# Editing a minibinder against CheD

The target is the probable chemoreceptor glutamine deamidase CheD from Bacillales.

Target sequence: MIHVGLSEIKFAECPESLKTLGLGSCVGVVIYHEQSLIAGMAHVMLPDSALARSNAYPLGKYADTAIPELVTKMTEYYGCPLFQLKAKIAGGAEMFKATRALPMGSIGKRNVEAVRTQLDNYRIPLVAEETGADYGRTVEFFTQSCKLTIHAIFKGKSVI

Starting binder: RKFKLSDFSDLEIEAAYNVMKAKFQMYLEKAGGKDPGNLEEEFFDFLKRRNFGERFLAKIILKD

Modelled complex:
């Protein structure tokens, strides 16, 4: 099991898993290649690197830097063809009442939309997602099965 | 380092609070706690009792 912390990007080959804890408004992004059983995971905190105050930030922090880095490593380092990559995501909750009432939501919804936009730019299909709502999530992606196990805190477990 | 809330955008501050609440939920569940039904109030009471301040928010936002 390989742990992916806040703003981090990690990669796993079968039989390893990728796990990230405490997704609130953050989005856990998995890009995987089911033919070779290789995956990358990012714990994305913010939607846009234009928010950065310096150039010294982890590439996993922002949707628009995390997804290009995932794709570059999967295609160039691991040799996975771009057209065979798939994605699964989880997180993007609205953790506070005030932001849930907004028509556009706030940080959680913006993160999900930014991740979707980045995946669409690469034409990577988003084959499953468990996003939004108002609770925290812990997720683990298993390279052997390409399944994403989701523990919704106080709500129970699901698999996508 | 010295940090002020004015050094961060509203969105960065919101994201940090969301991270803290998600961790708080995990803490409660691991401790055998039940869903309190008023989780948002419990979270802010927790922050107040632990005296979390601007430096802790900056630590999350800057994530070194």
């Amino acid at each position: 099991m390989i742990h992916v912390g806040l703003s981090e990007i990690k990669f796993a080959e079968c039989p390893e898993s990728l796990k990230t804890l405490g997704l609130g408004s953050c989005v856990g992004v998995v890009i995987y290649h089911e033919q070779s059983l290789i995956a990358g995971m990012a714990h994305v905190m913010l939607p846009d690197s234009a928010l950065a105050r310096s150039n010294a930030y982890p590439l996993g922090k922002y949707a628009d830097t995390a997804i290009p880095e995932l794709v570059t490593k999967m295609t160039e380092y691991y040799g996975c063809p771009l057209f065979q990559l798939k994605a699964k995501i989880a997180g993007g909750a609205e953790m506070f009442k005030a932001t849930r009432a907004l028509p556009m939501g706030s940080i959680g919804k913006r993160n999900v939309e930014a991740v979707r936009t980045q995946l669409d730019n690469y034409r990577i299909p988003l084959v499953a997602e468990e996003t939004g709502a108002d609770y925290g999530r812990t997720v683990e992606f298993f390279t052997q099965s390409c399944k994403l196990t989701i523990h919704a805190i106080f709500k129970g477990k699901s698999v996508i | 380092r010295k940090f002020k809330l004015s050094d961060f955008s509203d969105l960065e501050i919101e994201a940090a609070y969301n991270v803290m609440k998600a961790k708080f939920q995990m803490y409660l569940e691991k401790a055998g706690g039940k869903d309190p039904g008023n989780l948002e109030e419990e979270f802010f009471d927790f922050l107040k009792r632990r005296n979390f301040g601007e430096r802790f928010l900056a630590k999350i936002i800057l994530k070194d």

All structures and binding outcomes here were predicted computationally, not measured.

## Along the binder's first helix

Step 1 was L11F+E14K+D35R+L62F, and its predicted binding outlook was strongly negative against the starting design, the initial running best. Binder L11 had packed against target P47, L51 and I107, while E14 had hydrogen-bonded to target S106 and I107. Added bulk and reversed charge may have disturbed this patch, but no reliable pose emerged to check.

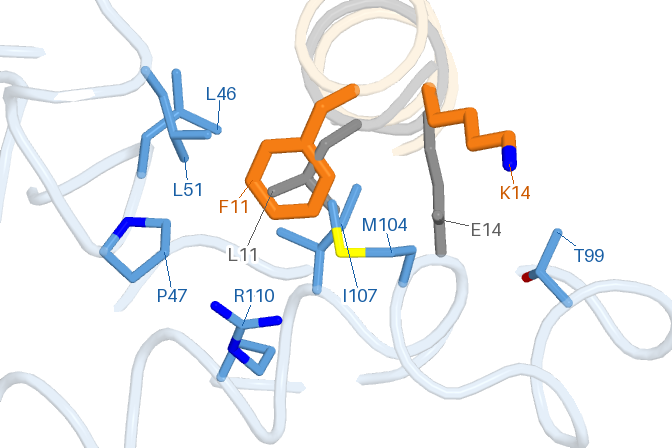
L11F and E14K near target L51 and I107, with old side chains gray, new ones orange and target residues blue. Only one of the repeated predictions is pictured each time, with dashes for its possible hydrogen bonds; the discussion ignores those that don't recur across predictions.

In step 2's L11V+A22L+M26Q+E40L variant, predicted binding was much weaker than in the running best, with no dependable placement. Binder A22 had rested on target G22, where leucine may not fit. Glutamine also made position 26 polar where methionine had covered target L21, G22 and I153.

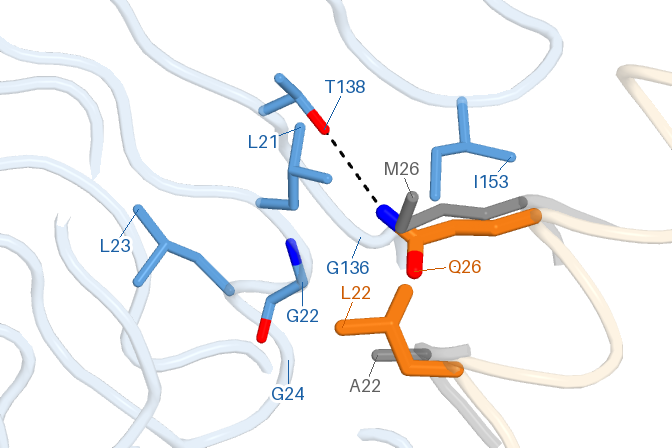
A22L and M26Q near target L21, G22 and I153.

With E14K+K21L+A22S+Q25R installed in step 3, the binder was predicted to be inferior. Its S22 gained hydrogen bonds to the target's G22–G24 backbone, and R25 switched backbone partners from target G136 to D134. However, K14 lost the bonds to target S106 and I107, and L21 lost one to target M95, perhaps outweighing those gains.

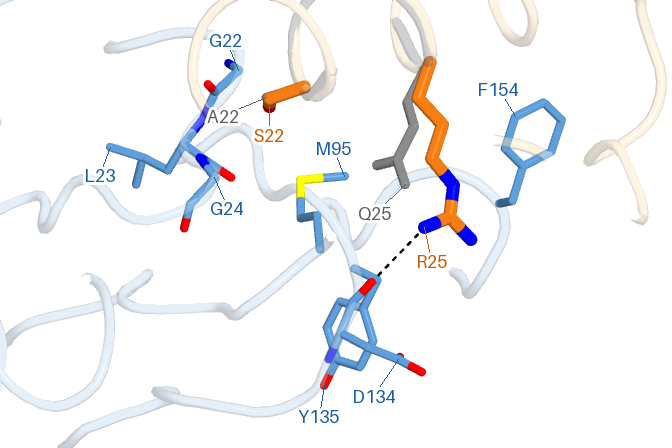
Q25R and A22S near target G22, L23, G24 and D134.

Step 4 evaluated L11I+E12L+Y17L+V19D, which was predicted to bind more weakly than the running best. Binder L12 still touched target R53 but could not form glutamate's salt bridge. D19 put a charge where valine had packed against target L6, and barely made contact. Either loss could have mattered.

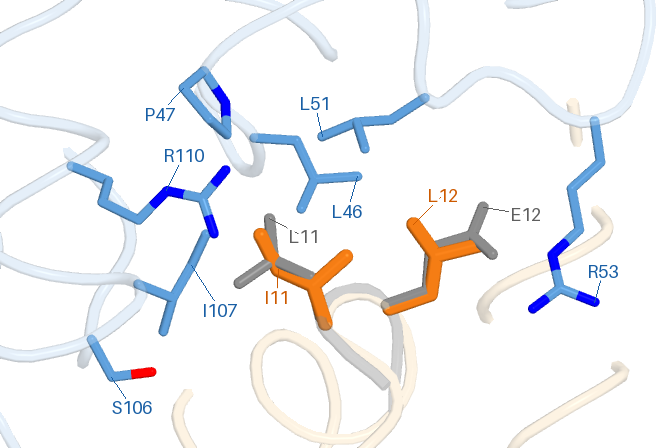
L11I and E12L near target L51, R53 and I107.

## Around target S25, M95 and F96

For step 5, N18P+L28Y+D35S+I60T, the computed outlook was negative. Binder N18 had packed against target S25, M95 and F96 and hydrogen-bonded to the M95 backbone. In a changed pose, P18 met target G22, G24 and M95, while binder positions 28 and 35 left target F154. Proline lacks a backbone NH and may have distorted the helix.

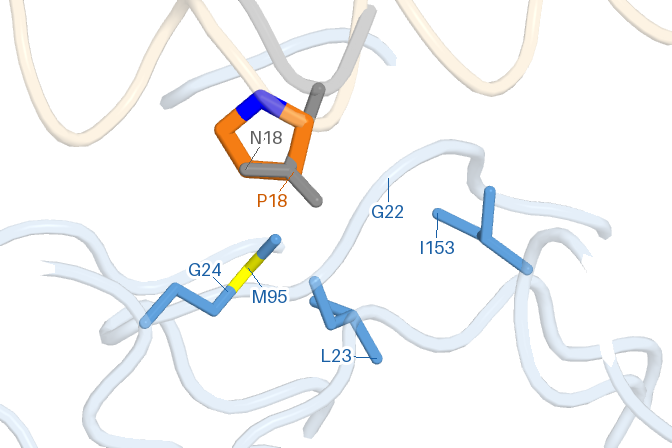
N18P near target G22, G24 and M95, with the old binder laid onto the new pose.

In step 6's E14D+A16E+K21T+M26L variant, modelled binding was far weaker, and the pose was uncertain. Aspartate kept binder position 14 acidic but may have been too short to reach target S106 and I107. Threonine likewise offered less reach toward target M95 and F96 than binder K21 had.

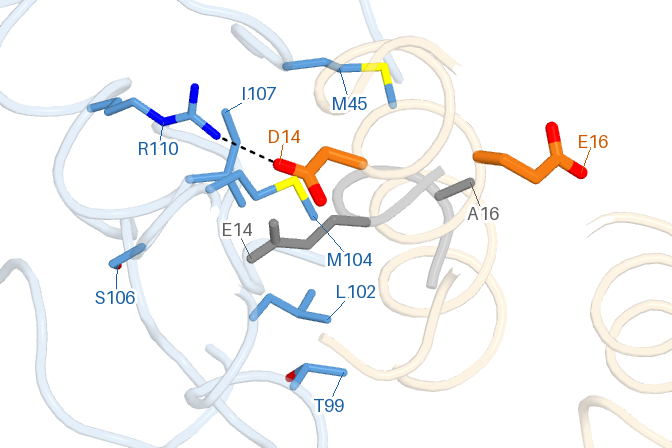
E14D and A16E near target M45, S106 and I107.

With E12R+N18L+E29I+E40D in step 7, the binder was expected to be greatly inferior, and it found no convincing pose. Binder R12 would bring a positive charge toward target R53, formerly a salt-bridge partner. Leucine and isoleucine also removed the polar groups that had linked binder N18 to target M95 and binder E29 to target H151.

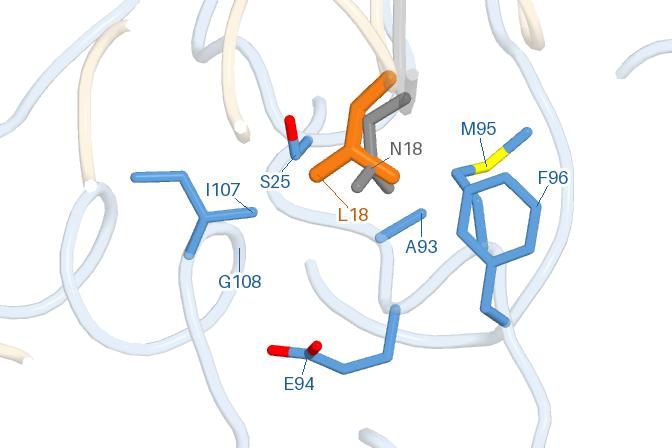
N18L near target S25, M95 and F96, with the variant laid onto the earlier design's pose.

## Target G22–G24 and the flanking patches

Step 8 evaluated A22T+K63N, which was predicted to bind more strongly and became the running best. Binder T22 kept alanine's contact with target G22 and added G24. Glycines leave backbone exposed, and a small branched residue plausibly covered it better. N63 only grazed the target, giving up lysine's packing against L6, though neither edit was tested alone.

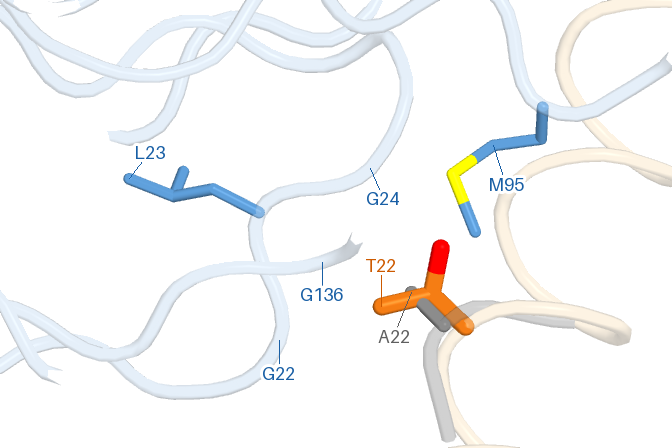
A22T near target G22 and G24.

Step 9, E14F+D35V, had a negative predicted outlook. Binder F14 spread across target E94, F96, T99 and I107, while V35 stayed on target F154. Removing the like-charge pairing with E94 also sacrificed the hydrogen bond to the I107 backbone, which may have been worth more than the added packing.

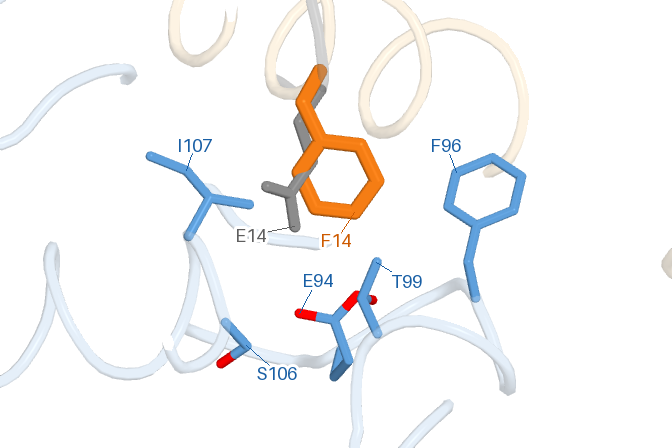
E14F near target E94, F96, T99 and I107.

In step 10's V19L+I61M variant, computed binding was weaker than in the running best. Binder L19 still met target L6, but M61 lost isoleucine's backbone hydrogen bond to target K61. Binder M26 also left target G22, and L28 left target F154, suggesting that the substitutions subtly altered the fit.

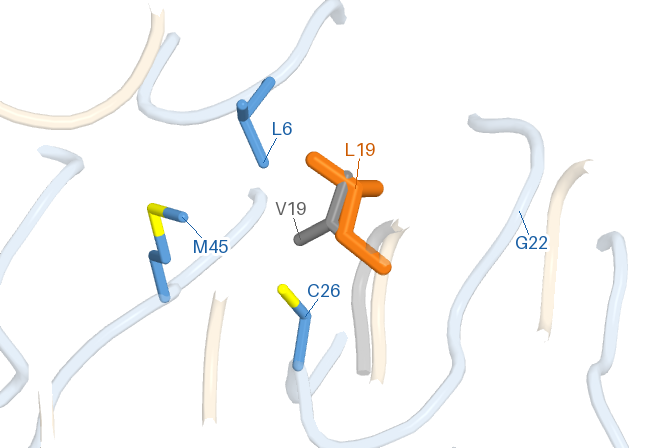
V19L near target L6 and G22.

## Target F96, F154 and their neighbors

With K21F+Q25L+D35S+P36R in step 11, the binder was predicted to be superior, and these edits were carried forward. Binder F21 traded lysine's backbone hydrogen bond to target M95 for an aromatic ring against M95 and F96. L25 gave up the bond to target G136 but stayed on F154, as did S35; R36 made no lasting contact. Nonpolar side chains plausibly suited these hydrophobic surfaces, although binder N63 also gained a hydrogen bond to target K61.

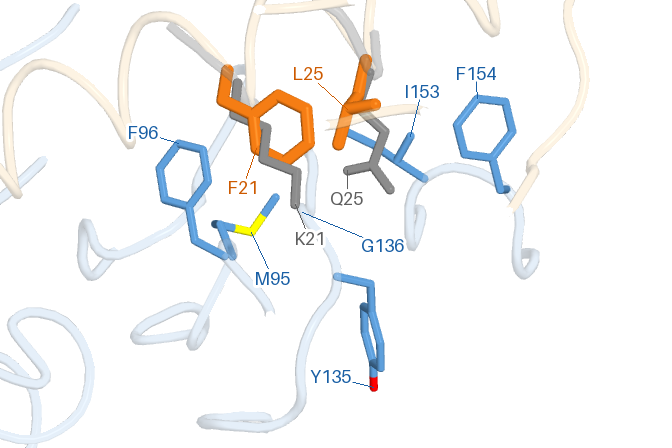
Q25L and K21F near target M95, F96 and F154.

Step 12 evaluated S6K+N18I+L28M+K48R, predicted to bind far more weakly than the running best, without a trustworthy pose. Binder positions 6 and 48 had made no stable target contact, and L28 had touched target F154. Isoleucine at 18 was a plausible culprit, placing a branched, nonpolar group beside target S25.

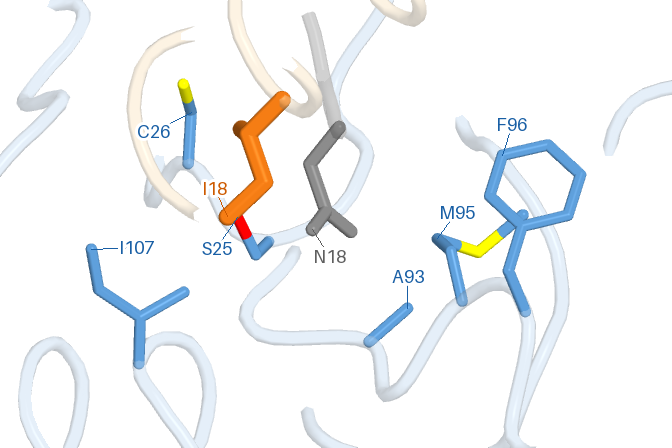
N18I near target S25, M95 and F96.

For step 13, F8L+F21R+L39G+I61V, the modelled outlook was strongly negative. Binder R21 regained a hydrogen bond to target M95, but L8 barely reached target R53, and E40 lost target F96 and K97. Glycine at 39 may have loosened the binder's second helix, which carried E40.

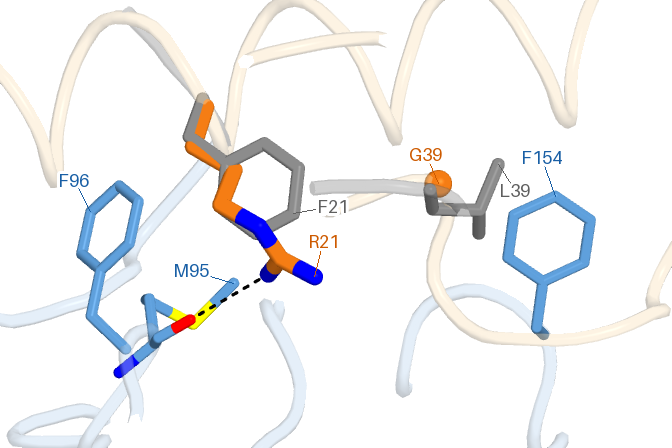
F21R and L39G near target M95, F96 and F154.

In step 14's N18S+G33V+N38G+F52K variant, predicted binding was stronger, making it the running best. Binder S18 exchanged asparagine's packing for hydrogen bonds to both the side chain and backbone of target S25, suggesting that a small hydroxyl suited this spot. The other edited residues had little or no target contact but may have helped indirectly, since binder L39 now packed against target F154 and M26 regained target I153.

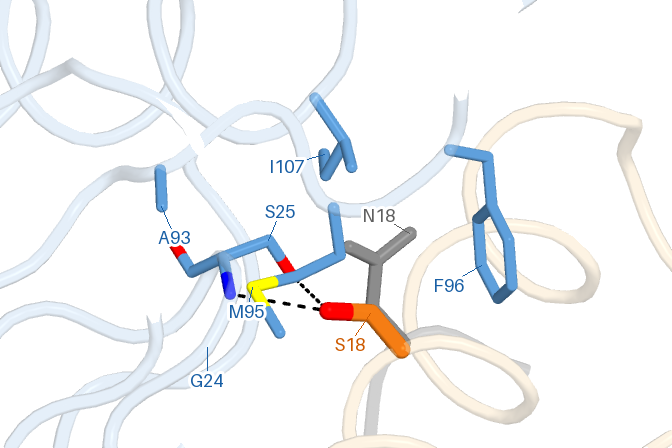
N18S near target S25, M95 and F96.

## From target I107 across to H151

With D7N+L11N+L39F+I60H in step 15, the binder was predicted to be greatly inferior. Its N7 and F39 retained their predecessors' contacts, and N11 hydrogen-bonded to target R110, where leucine had packed. However, binder E14 lost its bonds to target S106 and I107, and H60 left target M45. A polar residue at 11 may have unsettled the patch around I107.

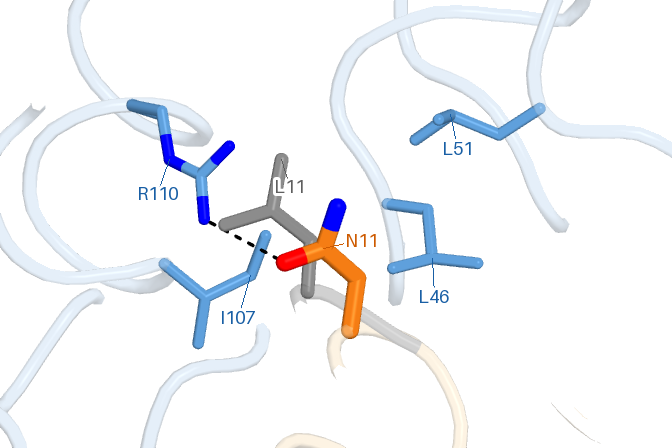
L11N near target I107 and R110.

Step 16 evaluated A15M+T22S, which was expected to bind more weakly than the running best. Binder M15 met target M45 and L46 just as alanine had, while S22, lacking threonine's methyl group, lost target G24. Binder I60 and N63 also shed contacts, perhaps because methionine crowded the fit.

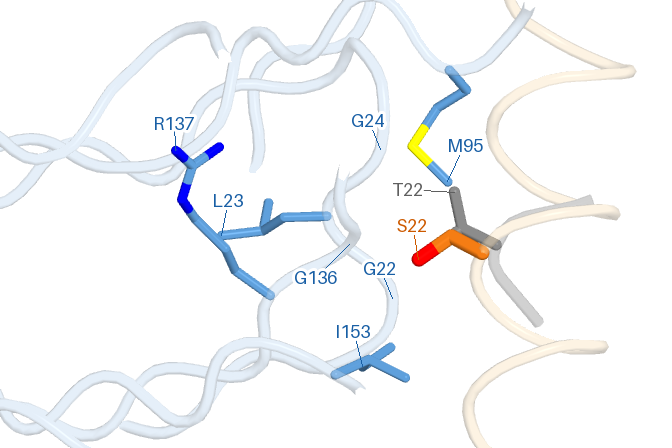
T22S near target G22 and G24.

Step 17, V19Q+M26A+E29K+V33R, had a strongly negative computed outlook and no credible pose. Alanine removed most of the side chain that had covered target L21, G22 and I153. Lysine reversed the charge of binder E29, which had hydrogen-bonded to target H151 and the F154 backbone. Either could have undermined this end of the helix.

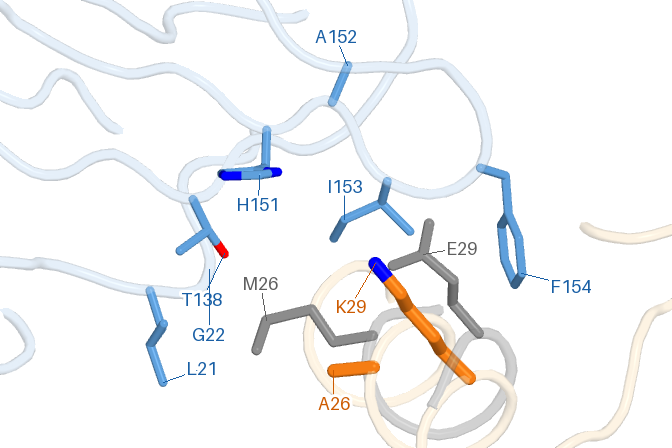
E29K and M26A near target L21, H151, I153 and F154.

## What CheD wants from a binder

The best design came from step 14 and combined the edits of steps 8, 11 and 14. Its interface was confidently modelled, and its predicted binding was far better than the starting design's.

Final binder: RKFKLSDFSDLEIEAAYSVMFTKFLMYLEKAGVKSRGGLEEEFFDFLKRRNKGERFLAKIILND

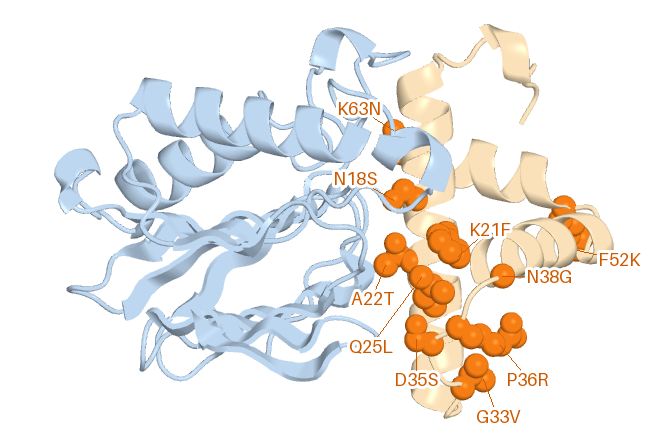
The final complex, with the target pale blue, the binder pale orange and side chains differing from the start as orange spheres.

The predictions favored an interface carried mainly by the binder's first helix. Its nonpolar anchors were L11 on target I107, V19 on target L6, F21 on target M95 and F96, L25 on target F154, and M26 on target L21 and I153. Binder Y17, F43 and F44 also surrounded target F96.

Small residues were favored between these anchors: binder A15 against target M45 and L46, S18 bonding to target S25, and T22 over target G22 and G24. Glutamates supplied polar links, with binder E12 reaching target R53, E14 reaching target S106 and I107, and E29 reaching target H151.

The predictions argued against replacing those glutamates, putting proline or bulky nonpolar residues at 18, enlarging 15, going beyond threonine's size at 22, or making 11, 19 or 26 polar. Because every step combined edits, these preferences remain inferences about individual positions.